# Designing a minibinder against an acyltransferase's strand and helix

A β-strand offers backbone groups that need precisely aligned hydrogen-bond partners, while a neighbouring helix mixes nonpolar side chains with charged ones. How can one small protein satisfy both? That is the problem posed by this site on the dihydrolipoyllysine-residue acyltransferase component of the branched-chain alpha-ketoacid dehydrogenase complex from Actinomycetota.

Target sequence: MLTLRLLVIALTHHRVLNSSWVETADGPRVHCHHGVHLGVAVAAPRGLLVPVVTDAHTKTTRELAACVDRLIRDAHAGTLTPADLRGSTFTVSNFGALGVDEGVPVINPPEAAIVGIGSLKPRPVVVDDAVVIRPQMTLTCAFDHRVADGAQVAGFLGELRGLIESPETALLDL

Starting 77-residue minibinder: MERFKLPPGGLVIMQLTFWYDPEKGVWYEKLTITIIDDDGNEHTAESDPVEADKYEIVVEFYPDGTVVLEVRPREHH

Folding the sequences together gives this model.
Amino acid sequence: MLTLRLLVIALTHHRVLNSSWVETADGPRVHCHHGVHLGVAVAAPRGLLVPVVTDAHTKTTRELAACVDRLIRDAHAGTLTPADLRGSTFTVSNFGALGVDEGVPVINPPEAAIVGIGSLKPRPVVVDDAVVIRPQMTLTCAFDHRVADGAQVAGFLGELRGLIESPETALLDL
Amino acid sequence: MERFKLPPGGLVIMQLTFWYDPEKGVWYEKLTITIIDDDGNEHTAESDPVEADKYEIVVEFYPDGTVVLEVRPREHH
């Protein structure tokens, strides 16, 4: 839950990622959404569902946890309403909860981006020309480069990493 | 420094991988960029691992579709 709160904080600082690509009569447009409505990918018995936490940007960590808990329970019970599945502006996939260590998430159209959060697990890494075992985590963002440039995405991922490393900084925004 | 060409309408995948080294007391990170062109071909560029507080990994996109990945010392440290 703290990681999702940190994600929402980072999205409010990099709002272009909370946008949609819209084709209009005058050509394509980027629709930057006012609020963060967070789609959370859930592997349910009937398949992958993406229930939505509405107004995630206004919620505390406790409120987010309660919303996500209900959505996950209802996804597994098959009792999500159609309203629970509409209106997302950005989607997150927790690969650890889906039983996958890492992968490439697929954008949920018409949203411009999706982030996959890998699990923290021991992996061989290189430190000073030696191979050692360290806890490693990977954040993956797939994005529509017509909407966001790589500098914005890199900044977003760097901020999210920084918040994960120093969670006391994020507590100031609870 | 790595340089490659981003096709129009292509999908970009950016991965930030990081770990803590308790012996040095620092975080390391590396950045990987994958571009899938209109023909479905993948092009991947990856930085060397760097100390996150000392270095930044810079990604620049140019109007002609060129993408540059490089590592720079942080100016604010």
């Amino acid at each position: 839950m703290l990681t999702l709160r940190l994600l929402v904080i980072a999205l409010t600082h990099h709002r272009v990622l909370n946008s949609s690509w819209v084709e209009t009569a005058d050509g394509p447009r980027v629709h930057c959404h006012h609020g963060v409505h967070l789609g959370v990918a859930v592997a349910a018995p009937r398949g992958l569902l993406v229930p939505v936490v509405t107004d995630a940007h206004t919620k505390t960590t406790r409120e987010l946890a309660a919303c996500v808990d209900r959505l996950i329970r209802d996804a597994h019970a098959g009792t999500l309403t159609p309203a629970d599945l509409r209106g997302s502006t950005f989607t997150v996939s927790n690969f650890g909860a889906l039983g996958v260590d890492e992968g490439v998430p697929v954008i949920n159209p018409p949203e411009a981006a999706i982030v996959g959060i890998g699990s923290l697990k021991p992996r061989p890494v290189v430190v000073d020309d030696a191979v050692v075992i360290r806890p490693q985590m990977t954040l993956t963002c797939a994005f529509d480069h017509r909407v966001a440039d790589g500098a914005q995405v890199a900044g977003f991922l760097g901020e999210l990493r920084g918040l994960i490393e120093s969670p006391e900084t994020a507590l100031l925004d609870l | 420094m790595e340089r490659f060409k981003l096709p129009p309408g292509g999908l970009v995948i950016m991965q930030l991988t990081f770990w803590y080294d308790p012996e040095k007391g620092v975080w390391y990170e590396k950045l990987t960029i994958t571009i899938i062109d209109d023909d479905g071909n993948e092009h991947t560029a990856e930085s060397d691992p760097v100390e996150a507080d000392k270095y930044e990994i810079v990604v620049e996109f140019y109007p002609d579709g060129t993408v540059v990945l490089e590592v720079r010392p942080r100016e604010h440290h």

All structures here are predicted, and every effect is computed from the modelled interface rather than measured. Each trial is compared with the reference, the best design so far. Residues numbered up to 77 belong to the binder, and those above 100 to the target.

## Trial 1

Problem: What does Ile57→Val, which removes one carbon in the binder's fifth strand, do?

Solution: Predicted binding is essentially unchanged. Neither side chain keeps contact with the target, so the trim probably has little to act on. The starting design remains the reference.

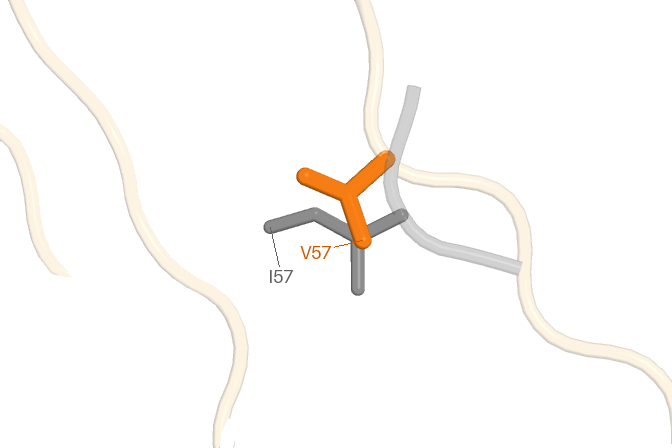
Ile57→Val, with the old side chain gray and the new one orange; target residues, blue in these close-ups, are too distant to appear. Only one of the repeated predictions is pictured each time, with dashes for its possible hydrogen bonds; the text goes by what most predictions agree on, which may be fewer bonds.

## Trial 2

Problem: How does the second strand respond to Leu11→Phe + Phe18→Asp?

Solution: The pair is predicted to be harmless, but brings no gain and is not kept. Phe11 rests against Ile107, which leucine only grazed. Asp18 keeps the backbone bond to Met137 but gives up the ring's packing against Met137, Leu139 and Ile164. It forms a salt bridge with Arg161 while lying near the like-charged Glu165.

Elsewhere, Tyr20 gains a backbone bond to Pro135, Trp27 meets Leu120, and Val59 meets Ala154. Gains and losses may cancel.

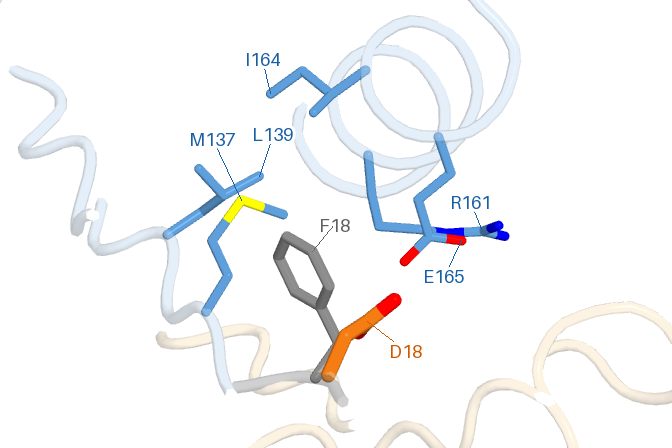
Phe18→Asp with target Met137, Leu139, Arg161, Ile164 and Glu165.

## Trial 3

Problem: Does reversing a charge near the binder's C-terminus, with Glu75→Arg, matter?

Solution: The modelled interaction holds level, and the reference stands. This loop position makes no lasting target contact with either charge.

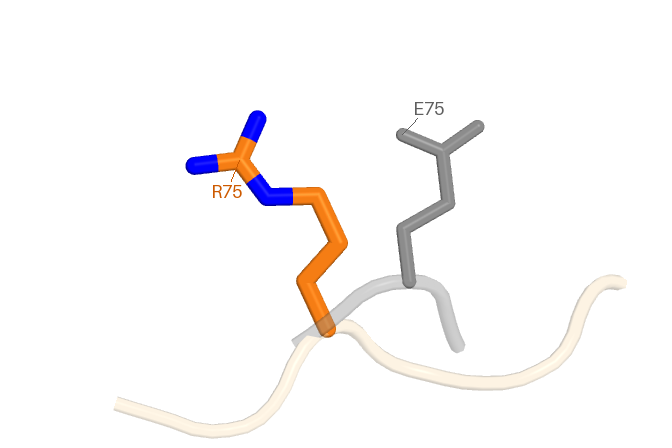
Glu75→Arg, with no target residue near enough to draw.

## Trial 4

Problem: What follows when Glu23→Met makes a charged loop residue nonpolar?

Solution: The swap is predicted to be harmless, though it is not adopted. Glutamate's salt bridge with Arg134 gives way to a glancing touch. The bridge may be dispensable because the binder's Asp21 also pairs with that arginine in the reference.

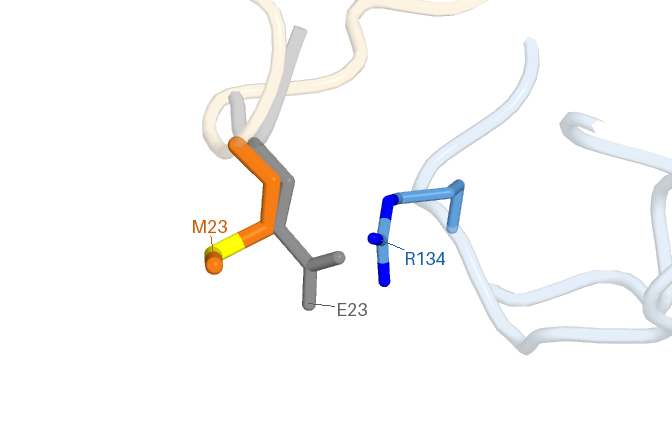
Glu23→Met beside target Arg134.

## Trial 5

Problem: What comes of Glu29→Gln + Ala52→Ser, in the third strand and a loop?

Solution: Predicted binding is stronger, and this design becomes the reference. Gln29 still lies against Arg161, with a hydrogen bond replacing the salt bridge. Ala52 only brushed Arg161, whereas Ser52 hydrogen-bonds to Glu165.

Neutral polar groups may suit a helix that displays opposite charges one turn apart, but neither swap is tested alone. The Tyr20, Trp27 and Val59 contacts from trial 2 also reappear; since they brought no net gain there, they are an uncertain explanation here.

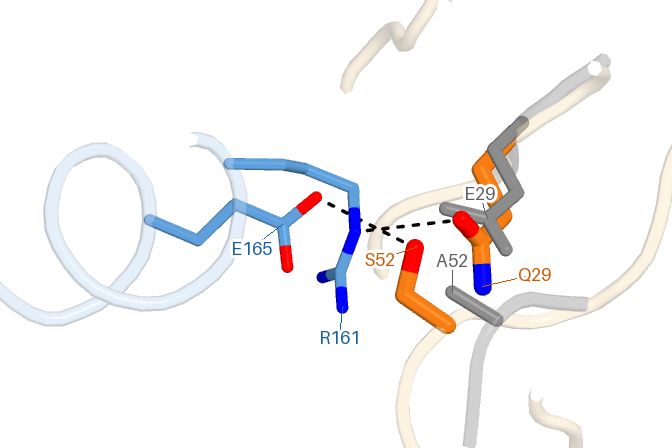
Glu29→Gln + Ala52→Ser with target Arg161 and Glu165.

## Trial 6

Problem: What happens when Gly10→Ser adds a side chain just before the second strand?

Solution: Predicted binding stays about the same, so glycine is retained. In the reference it only skims Phe143 and His145. Ser10 makes a backbone hydrogen bond with His145 and leans on Arg146, showing that extra contacts need not bring a computed gain.

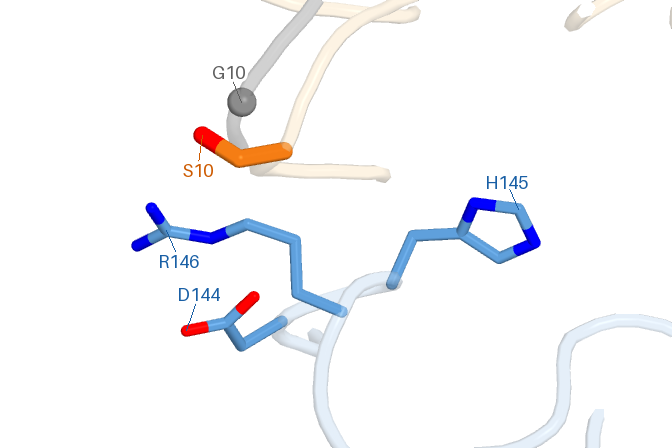
Gly10→Ser near target Asp144, His145 and Arg146.

## Trial 7

Problem: Leu11→Ala + Val59→Ile shrinks one strand residue and enlarges another. What is the net effect?

Solution: The modelled interface deteriorates, and the pair is dropped. Ala11 loses leucine's light contacts with Ile107, Ala142 and Phe143. Val59 sat against Ala154, but Ile59 merely grazes Gly150, Ala151 and Ala154.

Such small helix residues allow a close approach, which a larger side chain might hinder. The loss at position 11 could also contribute.

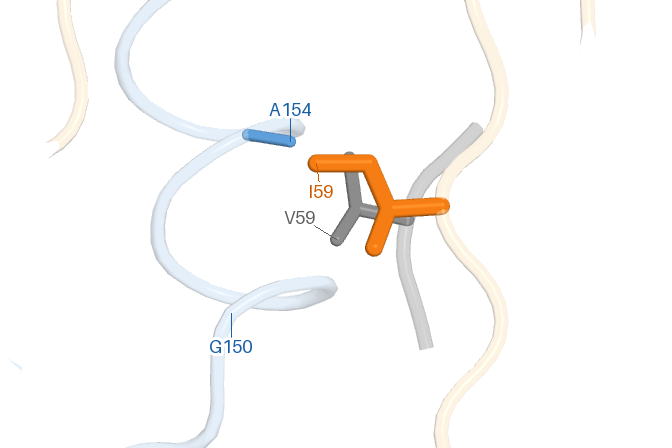
Val59→Ile facing target Gly150 and Ala154.

## Trial 8

Problem: How does the second strand take a positive charge, with Leu11→Lys?

Solution: The modelled interaction is about as strong as before, and leucine stays. Lys11 keeps only a faint touch on Phe143. Leucine's contacts were already marginal, so this position apparently need not be hydrophobic.

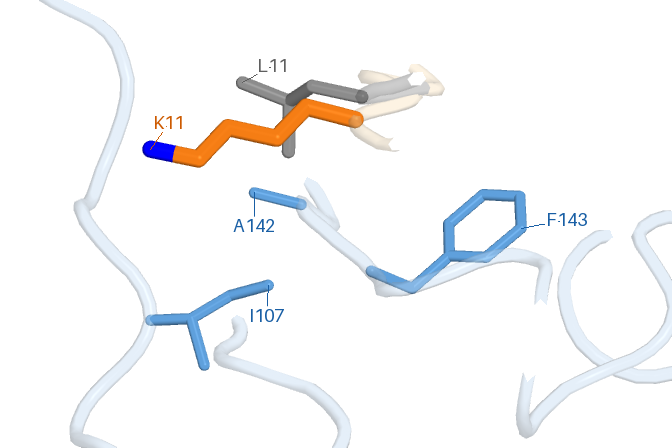
Leu11→Lys near target Ile107, Ala142 and Phe143.

## Trial 9

Problem: What does Leu11→Tyr + Phe18→Asn do along the same strand?

Solution: Predicted binding is far weaker, and both swaps are discarded. Tyr11 packs against Ile107 and Ala142 and hydrogen-bonds to the Ile107 backbone. Asn18 keeps the backbone bond to Met137 and the contact with Ile164, and hydrogen-bonds to Glu165, but loses packing against Met137, Leu139 and Arg161. Elsewhere, Trp27 reaches Ile164 and the Glu23–Arg134 salt bridge disappears.

Losing the ring cannot be the whole explanation, because Asp18 was tolerated in trial 2. Perhaps aspartate's bridge to Arg161 compensated in a way asparagine cannot. However, the reference and the residue at position 11 also differ, so the cause remains open.

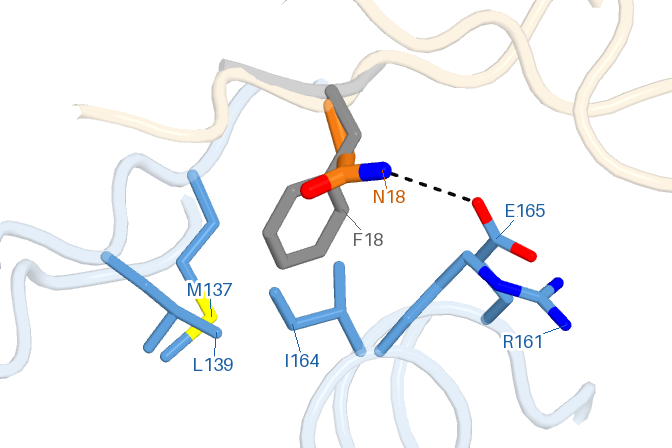
Phe18→Asn with target Met137, Leu139, Arg161, Ile164 and Glu165.

## Trial 10

Problem: Met14→Ile puts a branched side chain midway along the second strand. With what result?

Solution: Predicted binding shows no real change, and methionine is retained. Ile14 preserves the backbone bond to Cys141 and the packing against Phe143, Val153 and Leu157, but no longer reaches Gly150 or Ala154. Covering the larger nonpolar residues seems sufficient.

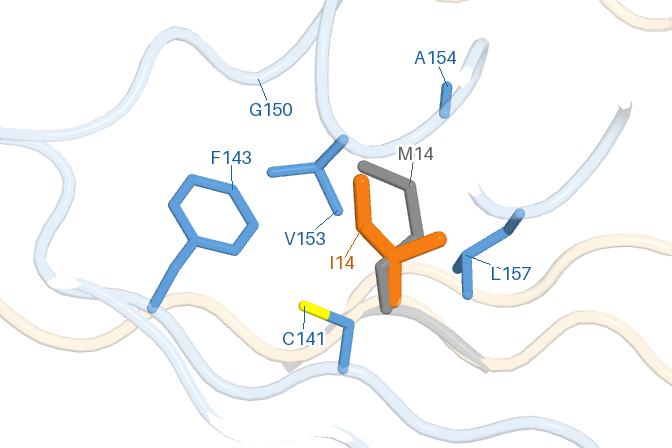
Met14→Ile among target Cys141, Phe143, Gly150, Val153, Ala154 and Leu157.

## Trial 11

Problem: What is the effect of two loop swaps, Ser52→Asp + Arg74→Leu?

Solution: The modelled interface neither improves nor deteriorates, so the reference stands. Asp52 trades serine's hydrogen bond to Glu165 for packing and a salt bridge with Arg161. Leu74 has no sustained target contact, and it removes a positive charge from near Arg161. Aspartate's closeness to the negative Glu165 may offset these apparent benefits.

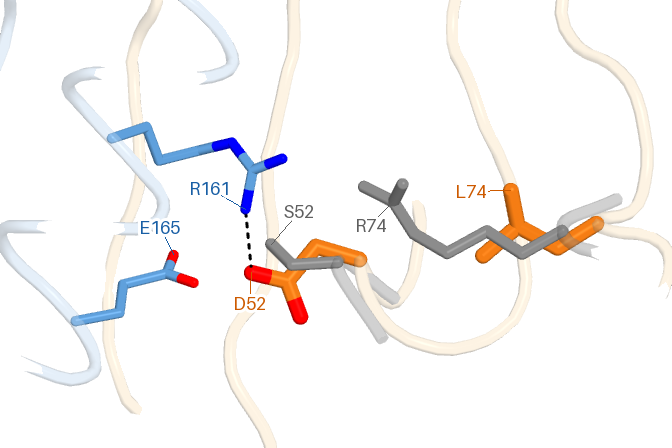
Ser52→Asp + Arg74→Leu with target Arg161 and Glu165.

## Trial 12

Problem: What happens when Ile13→Glu brings an acid into the second strand?

Solution: This swap is predicted to be harmless, without displacing the reference. Glu13 still lies against Val104 and also meets Thr140. Its methylene groups may supply the modest packing that isoleucine provided.

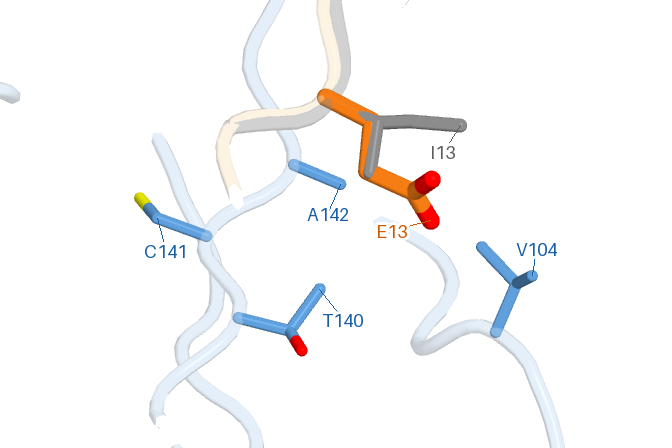
Ile13→Glu near target Val104, Thr140, Cys141 and Ala142.

## Trial 13

Problem: How does a ring compare with an amide in the second strand's Gln15→His?

Solution: The two give similar predicted binding, and glutamine stays. Gln15 packs against Thr138 and hydrogen-bonds to Thr140. His15 keeps that bond and shifts its packing to Thr140, suggesting that either polar group can serve the threonine.

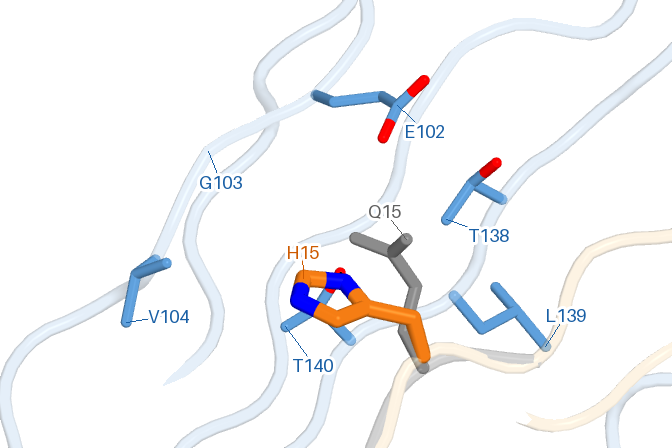
Gln15→His with target Glu102, Gly103, Val104, Thr138, Leu139 and Thr140.

## Trial 14

Problem: What about smaller residues in the second and third strands, through Gln15→Asn + Tyr28→Leu?

Solution: Again the modelled interaction is level, and neither swap is kept. Asn15 still hydrogen-bonds to Thr140 and packs against both threonines. Leu28 loses only tyrosine's slight touch on Glu165. The Glu23–Arg134 salt bridge also vanishes, consistent with its dispensability in trial 4.

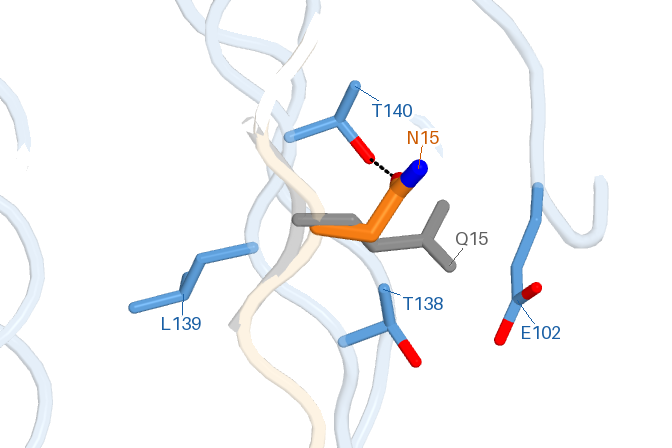
Gln15→Asn with target Glu102, Thr138, Leu139 and Thr140.

## Trial 15

Problem: Gln29→Asn + Val59→Thr shortens an amide and gives a fifth-strand residue a hydroxyl. How does the design fare?

Solution: Together they are predicted to be harmless, leaving the reference in place. Asn29 rests on Arg161 without the hydrogen bond, so that bond appears inessential. Thr59 exchanges packing on Ala154 for light touches on Gly150, Ala151 and Ala154. Ile59 made the same touches in trial 7, so these contacts do not explain the different outcomes.

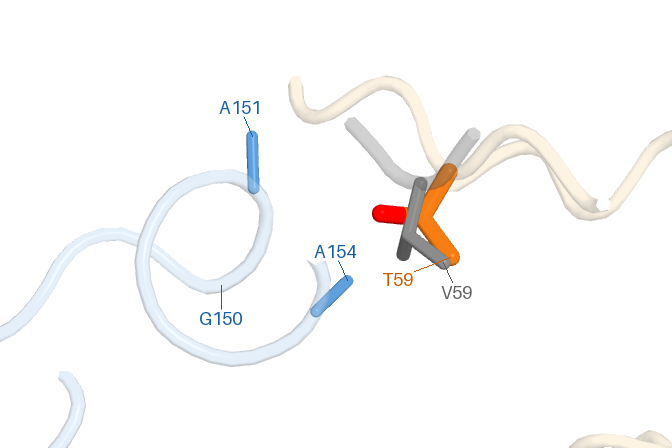
Val59→Thr facing target Gly150, Ala151 and Ala154.

## Trial 16

Problem: What does trimming the second strand with Val12→Ala do?

Solution: The modelled interface improves, making this the new reference. Ala12 retains valine's backbone bond to Phe143 and its packing against Phe143 and His145. The gains lie elsewhere: Ile33 now meets Phe143, while Val59 packs against Gly150 and forms a backbone hydrogen bond with Ala151. The smaller side chain probably lets neighbouring strands settle closer to the target.

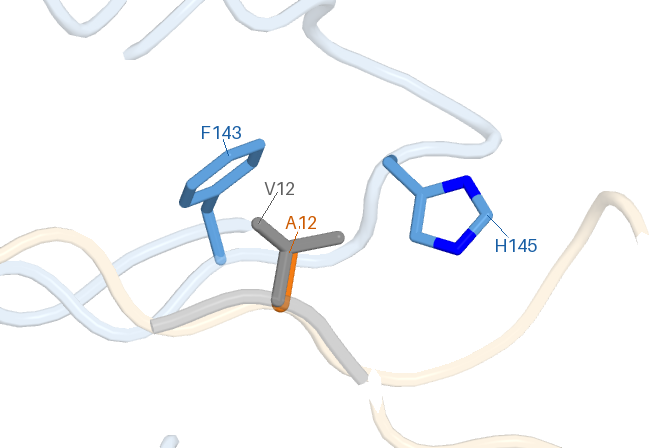
Val12→Ala against target Phe143 and His145.

## What the target asks of a binder

The best design carries Val12→Ala + Glu29→Gln + Ala52→Ser. Its interface is confidently modelled, and its predicted binding is far stronger than the starting design's.

Its sequence is: MERFKLPPGGLAIMQLTFWYDPEKGVWYQKLTITIIDDDGNEHTAESDPVESDKYEIVVEFYPDGTVVLEVRPREHH

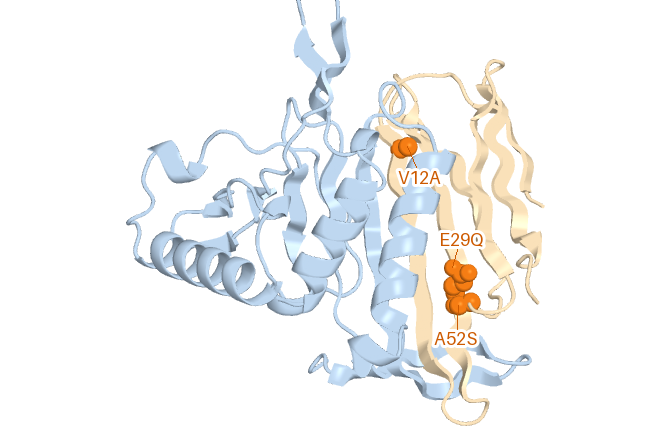
The whole final complex, with the target pale blue, the binder pale orange and the side chains that differ from the start as orange spheres.

The predictions favor a strand that pairs with the target's backbone: binder residues 12, 14, 16, 18 and 20 bond to Phe143, Cys141, Leu139, Met137 and Pro135, respectively. Position 12 does better with alanine than valine, and position 14 accepts methionine or isoleucine. Leu16 covers Leu157 and Arg161, and Trp19 lies against Val125, Arg134 and Gln136, though neither is varied. Phenylalanine at 18 provides broad packing.

On the polar side, the models accept glutamine, histidine or asparagine at 15 as a partner for Thr140, and favor the neutral pair Gln29 and Ser52 opposite Arg161 and Glu165. Near the target's small helix residues, valine at 59 fits closely.

The combinations to avoid are Ala11 with Ile59 and, especially, Tyr11 with Asn18, both predicted to be harmful. Changing charges to gain a salt bridge, or editing positions away from the target, brings no predicted benefit in these trials.